# Shaping a minibinder against Arabidopsis TFB5

Our target was TFB5 from Arabidopsis thaliana, a small subunit of the general transcription and DNA repair factor IIH. The site comprised its N-terminal loop, neighbouring beta strands and a spot on a helix.

Target sequence: MVNAIKGVFVSCDIPMTQFIVNMNNSMPPSQKFIIHVLDSTHLFVQPHVEQMIRSAISDFRDQNSYEKPTS

The starting 90-residue minibinder: SNSNLSDEEKMETIDTMVENAEEFAKNIGDDFKPKEDVKFEDVLDKMAKKLGLSEEQKKKAESKFEDLMKKYPIKPGEIIHFIAALIAAQ

Computed backbone of the complex, before any changes:
Amino acid sequence: MVNAIKGVFVSCDIPMTQFIVNMNNSMPPSQKFIIHVLDSTHLFVQPHVEQMIRSAISDFRDQNSYEKPTS
Amino acid sequence: SNSNLSDEEKMETIDTMVENAEEFAKNIGDDFKPKEDVKFEDVLDKMAKKLGLSEEQKKKAESKFEDLMKKYPIKPGEIIHFIAALIAAQ
């Protein structure tokens, strides 16, 4: 395969990286979106999933973080 | 092999790889640990074989990645490792 498409670099903590990897593994082969797992905190992904992944990272951190002191 | 690309298409692929490597270099923190020591010449050889590059095209690619590594001199090993990963994903 020759791939001239620009990918997106994603950096997140180990639990979120594993969550994203597990999501990718659950996809059919035609819908897998991870180009390469660089290490336990770094992924290179296809551009079409960038916003989905960034939103999921934000939601995951909010759900698994302490309650914010602002109220 | 996948050598049906025109000379223009080969260089466009290389330019895209340089752009991806620069995006990586801008975003990588100090916590990225390459799994193994990867030599730049070996990466260039694999790229040339994978894309069907001439020696002249390989030298042009080398120059482009060397310019990138001069921009990010504290991360040359990380950049080289990332380029190797992009080649493997092709």

All structures and outcomes here were computed, so each verdict came from a prediction and not from an experiment. Each variant was built on the running best and compared with it. Residues belong to the binder unless marked as the target's.

## 1. Positions 27 and 40

We began with Asn27 to Ser and Phe40 to Leu, and computed binding went down. Neither the start nor this variant, altered in helices 1 and 2, could be placed reliably on the target, so contacts offered no explanation.

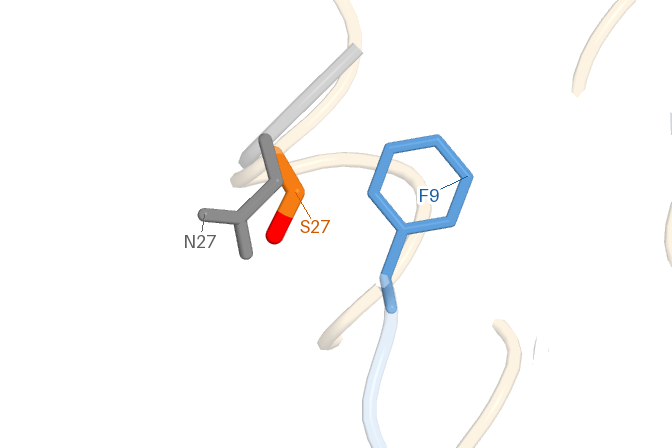
Asn27 to Ser near target Phe9, with the old side chain gray, the new one orange and target residues blue. Dashes in these pictures mark polar contacts in a single prediction; some don't hold up in repeat predictions, and the text doesn't count them.

## 2. Positions 16 and 20

With Thr16 to Ser and Asn20 to Thr, predicted binding was weaker. Both shortened polar side chains in helix 1, but without a dependable pose the cause stayed open.

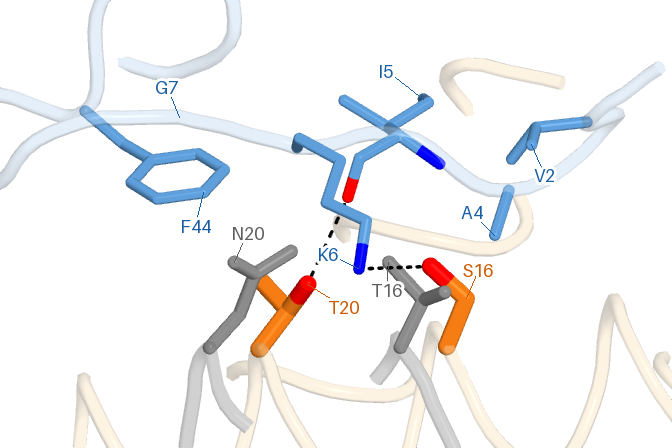
Asn20 to Thr and Thr16 to Ser, near target Ala4, Ile5, Lys6 and Gly7.

## 3. Positions 13 and 78

Thr13 to Asn and Glu78 to Gln slightly increased predicted affinity, and both were carried forward. A credible pose emerged, with Asn13 in helix 1 lying against target Asn3 and Ala4 and hydrogen bonding to the latter's backbone. Gln78, in helix 4, made no lasting contact. Asn13 was thus the likelier contributor, though neither replacement was tested alone.

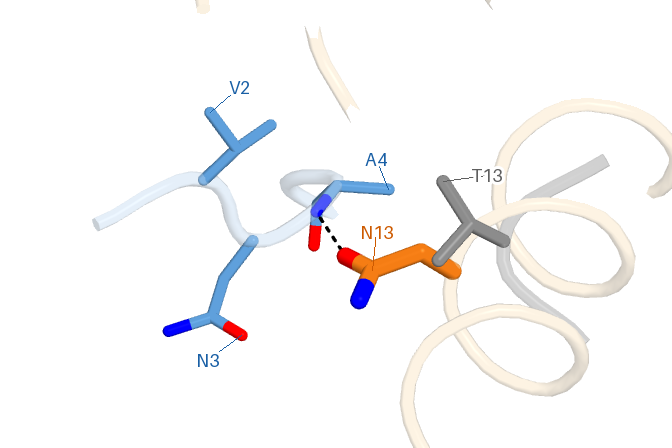
Thr13 to Asn beside target Val2, Asn3 and Ala4.

## 4. Positions 13, 50 and 85

Asn13 to Ala, Lys50 to Leu and Ala85 to Leu left computed binding about level and were not kept. Ala13 lacked the hydrogen-bonding amide, while Lys50 had grazed target Val2 and Ala85 had rested on target His36. The pose became uncertain, and the contacts did not explain the level result.

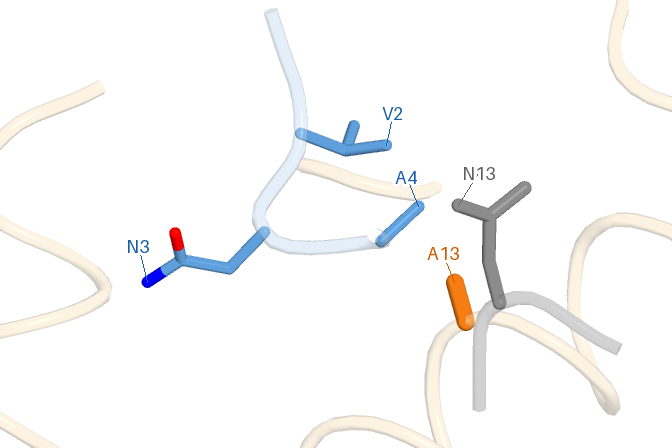
Asn13 to Ala beside target Val2, Asn3 and Ala4.

## 5. Positions 27 and 28

After Asn27 to Gly and Ile28 to Gly, predicted affinity was essentially unchanged, and the running best stood. Loop residue Ile28 had leaned on target Phe9 and His42, which glycine only brushed. Contacts shifted elsewhere, with Phe82 reaching target Phe9 and Ala85 leaving target His36, so gains and losses may have cancelled.

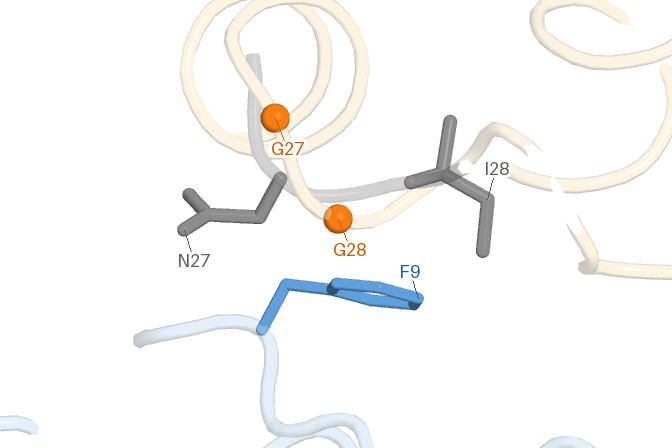
Ile28 to Gly and Asn27 to Gly near target Phe9, with the old binder overlaid on the new pose.

## 6. Positions 23, 27 and 65

Glu23 to Ser, Asn27 to Gly and Phe65 to Leu weakened predicted binding. No reliable pose remained, although only Asn27 had touched the target, and lightly. Shrinking Phe65 in helix 3 might have disturbed the binder's own packing.

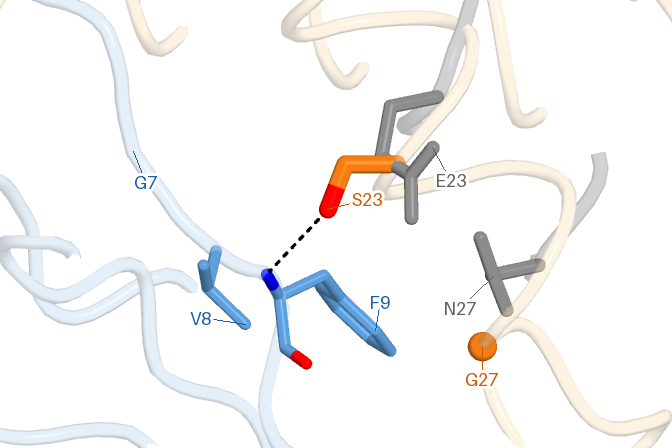
Glu23 to Ser and Asn27 to Gly near target Gly7, Val8 and Phe9.

## 7. Positions 28, 31 and 32

Next came Ile28 to Val, Asp31 to Leu and Phe32 to Val, and predicted affinity decreased. The pose became doubtful. From its loop, Phe32 had covered target Leu38, Asp39 and His42, a patch that valine was probably too small to span.

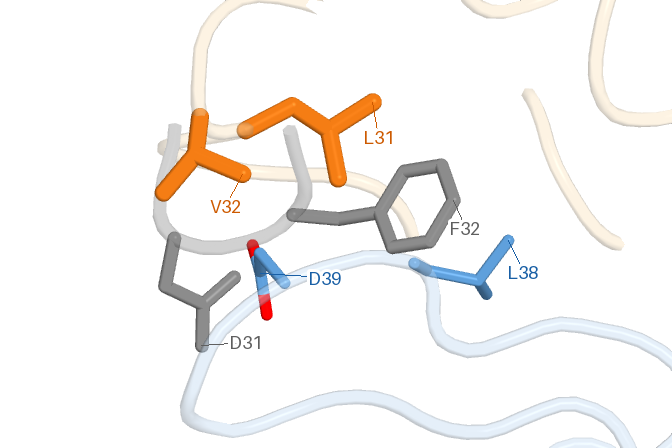
Phe32 to Val and Asp31 to Leu near target Leu38 and Asp39, with the old binder overlaid on the new pose.

## 8. Positions 20, 35 and 50

With Asn20 to Tyr, Lys35 to Met and Lys50 to Phe, computed binding went down. The lysines had made only glancing contacts, but Asn20 had hydrogen bonded to the backbone of target Ile5 and Gly7. A bulky ring was unlikely to reproduce those bonds, which may explain why placement became uncertain.

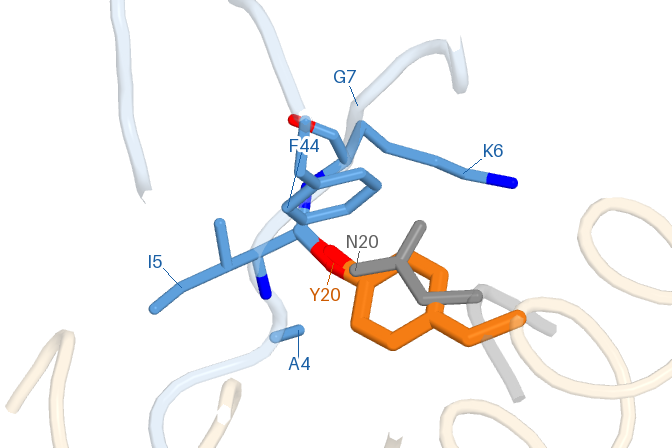
Asn20 to Tyr near target Ile5, Lys6, Gly7 and Phe44.

## 9. Positions 23, 28 and 63

Glu23 to Ser, Ile28 to Gly and Ser63 to Lys made predicted binding much stronger, giving a new running best. Where Glu23 had made no stable contact, Ser23 hydrogen bonded to the backbone of target Phe9. Gly28 surrendered isoleucine's packing, and Lys63 stayed off the interface. Meanwhile Asn27 gained a hydrogen bond to target Arg54, and Phe82 settled against target Phe9.

Notice that Ser23 and Gly28 had each appeared earlier without benefit, both times alongside Gly27. They may have needed each other, or Asn27, although Lys63 could also have contributed.

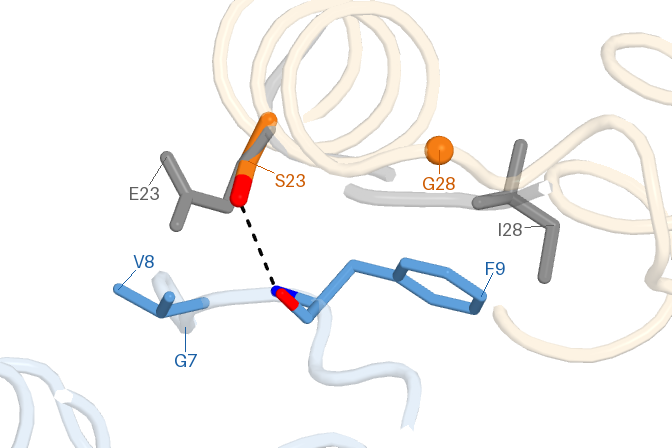
Ile28 to Gly and Glu23 to Ser near target Gly7, Val8 and Phe9, with the old binder overlaid on the new pose.

## 10. Positions 20, 82 and 89

On changing Asn20 to Asp, Phe82 to Val and Ala89 to His, predicted affinity decreased sharply. No trustworthy pose survived, and each replacement was a suspect. Aspartate lacked the amide's hydrogen-bond donor. In helix 4, valine removed a ring that had met target Phe9, Leu38 and Phe44, while histidine may have crowded target His36.

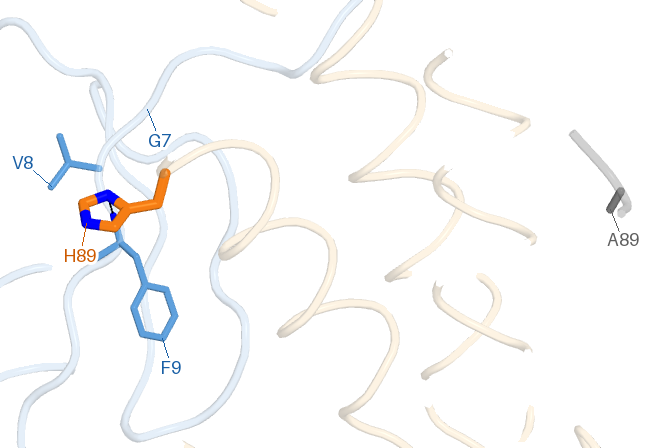
Ala89 to His with target Gly7, Val8 and Phe9, the old binder overlaid on the new pose.

## 11. Positions 17, 38 and 61

With Met17 to Ile, Val38 to Ile and Ala61 to Leu, computed binding went up, and this became the running best. Ile17 actually touched target Ala4 less than methionine had, and the other two made no steady contact. Elsewhere, Gln90 gained a hydrogen bond to the backbone of target Asn3. The benefit may have been indirect, through packing within the binder.

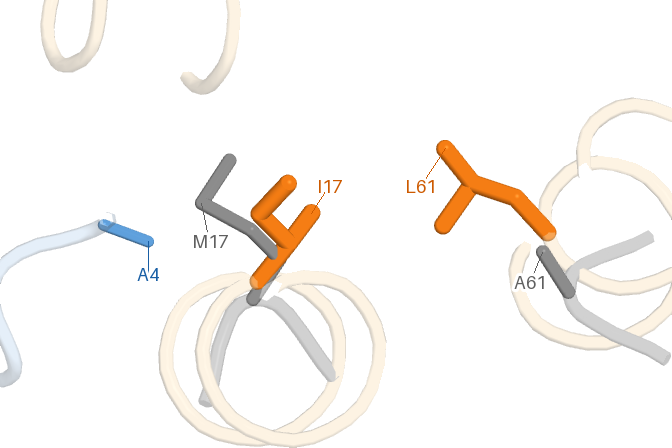
Met17 to Ile and Ala61 to Leu, with target Ala4.

## 12. Positions 76, 80 and 84

Pro76 to Glu, Ile80 to Ala and Ala84 to Leu gave weaker predicted binding. None of these helix 4 positions held the target before or after. Yet contacts moved: Leu51 traded target Val2 for target Met1, and Ala85 replaced Ala89 against target His36. Repacking may have nudged the helices.

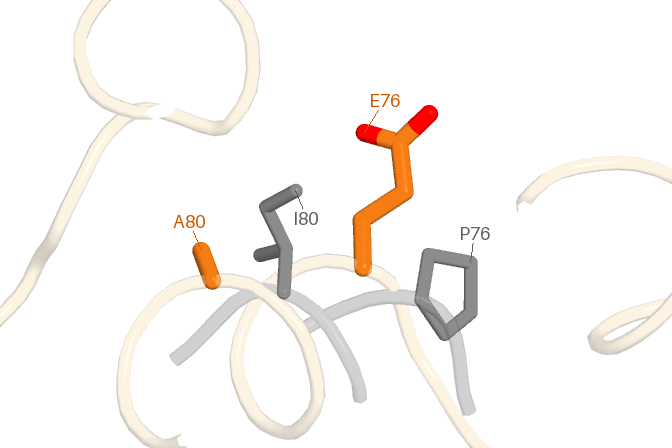
Pro76 to Glu and Ile80 to Ala, with no target residue near enough to draw.

## 13. Positions 24, 32 and 82

Phe24 to Met, Phe32 to Tyr and Phe82 to Tyr sent computed binding far down. The three rings had together covered target Phe9, Leu38, Asp39, His42 and Phe44, and now the pose was unresolved. Burying hydroxyls on this largely nonpolar surface may have been costly, as may losing the ring at position 24.

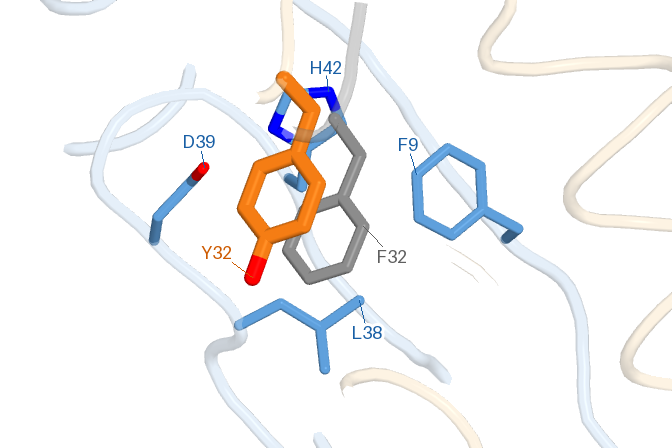
Phe32 to Tyr near target Phe9, Leu38, Asp39 and His42.

## 14. Positions 20, 24 and 32

After Asn20 to Tyr, Phe24 to Thr and Phe32 to Thr, predicted binding was much weaker. The backbone-binding amide and two rings that had rested on the target's sheet disappeared together, plausibly explaining why no convincing pose remained.

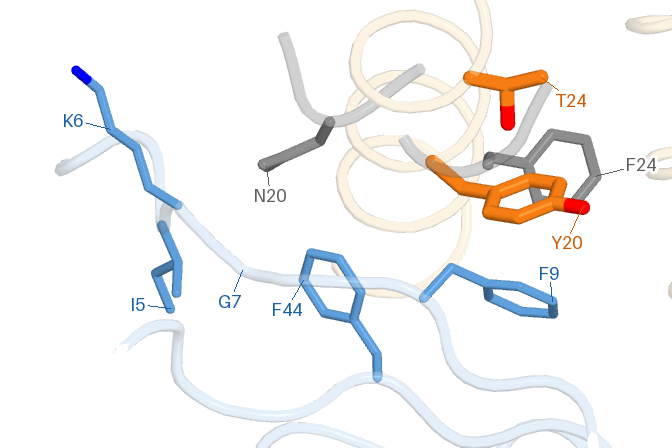
Asn20 to Tyr and Phe24 to Thr near target Ile5, Gly7, Phe9 and Phe44.

## 15. Positions 23, 27 and 76

Ser23 to Asp, Asn27 to Lys and Pro76 to Glu decreased predicted affinity. Asp23 preserved the bond to target Phe9's backbone, and Glu76 stayed clear of the interface. Lys27 formed a salt bridge with target Glu50, but exchanged the hydrogen bond to target Arg54 for likely repulsion. Glu19's salt bridge to target Lys6 and Gln90's backbone bond also vanished, so the losses probably outweighed the new ion pair.

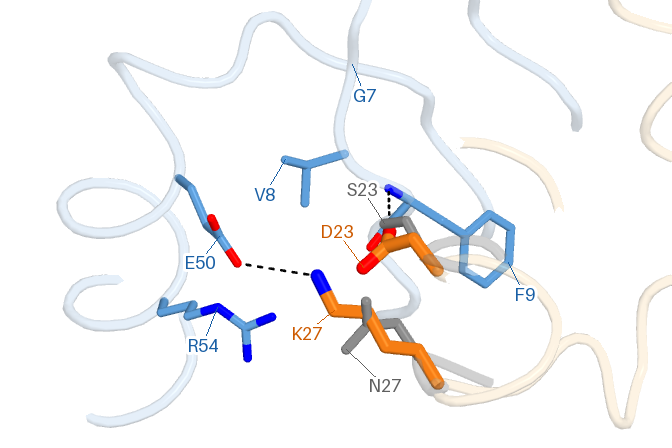
Asn27 to Lys and Ser23 to Asp near target Phe9, Glu50 and Arg54.

## 16. Positions 19, 23 and 28

With Glu19 to Tyr, Ser23 to Phe and Gly28 to Ser, computed binding went down steeply. The binder could no longer be placed reliably. Tyrosine removed the charge paired with target Lys6, phenylalanine could not hydrogen bond as Ser23 had, and serine may have restricted the loop.

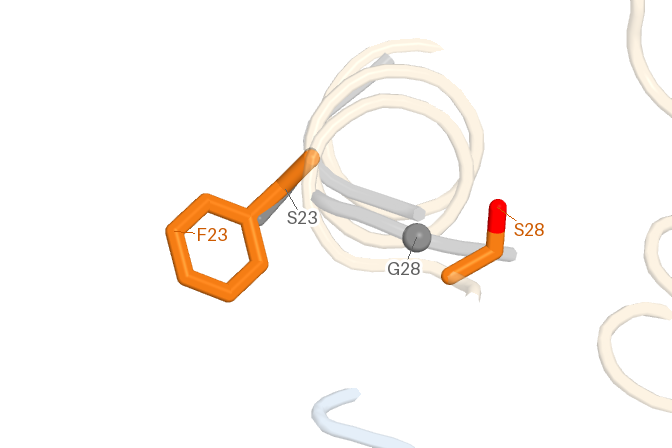
Ser23 to Phe and Gly28 to Ser, with the old binder overlaid on the new pose and no target residue near enough to draw.

## What the predictions favored

The overall best was variant 11, carrying Asn13, Ile17, Ser23, Gly28, Ile38, Leu61, Lys63 and Gln78. Its predicted binding was far stronger than the start's, though its interface was modelled with only moderate confidence.

Final sequence: SNSNLSDEEKMENIDTIVENAESFAKNGGDDFKPKEDIKFEDVLDKMAKKLGLSEEQKKKLEKKFEDLMKKYPIKPGQIIHFIAALIAAQ

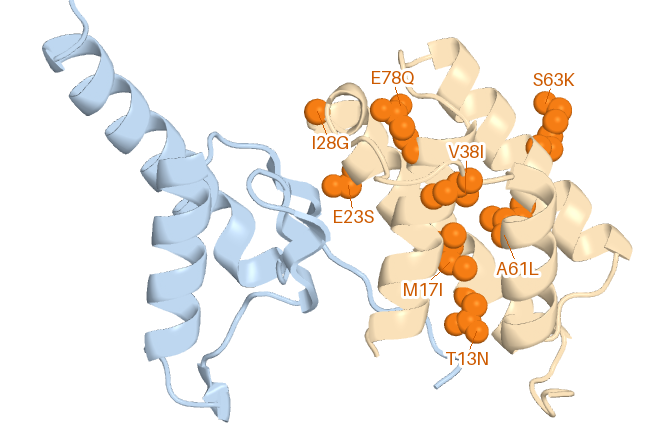
The final complex, with the target pale blue, the binder pale orange and side chains that differ from the start as orange spheres.

So what did this target want? Along helix 1, the predictions favored compact polar side chains that reached the target's backbone: Asn13 to target Val2 and Ala4, Asn20 to target Ile5 and Gly7, and Ser23 to target Phe9. Acidic Glu19 complemented target Lys6, and neutral Asn27 suited target Arg54.

Over the target's sheet, they favored nonpolar side chains: Phe24, Phe32 and Phe82, with Leu86 and a small Ala89 beside target His36. Leu51 and Gln90 held the target's N-terminal loop.

Because replacements came in groups, the cautions remained inferences. The predictions favored avoiding bulky rings at positions 20 and 23, positive charge beside target Arg54, and smaller or hydroxyl-bearing substitutes for the three interface phenylalanines.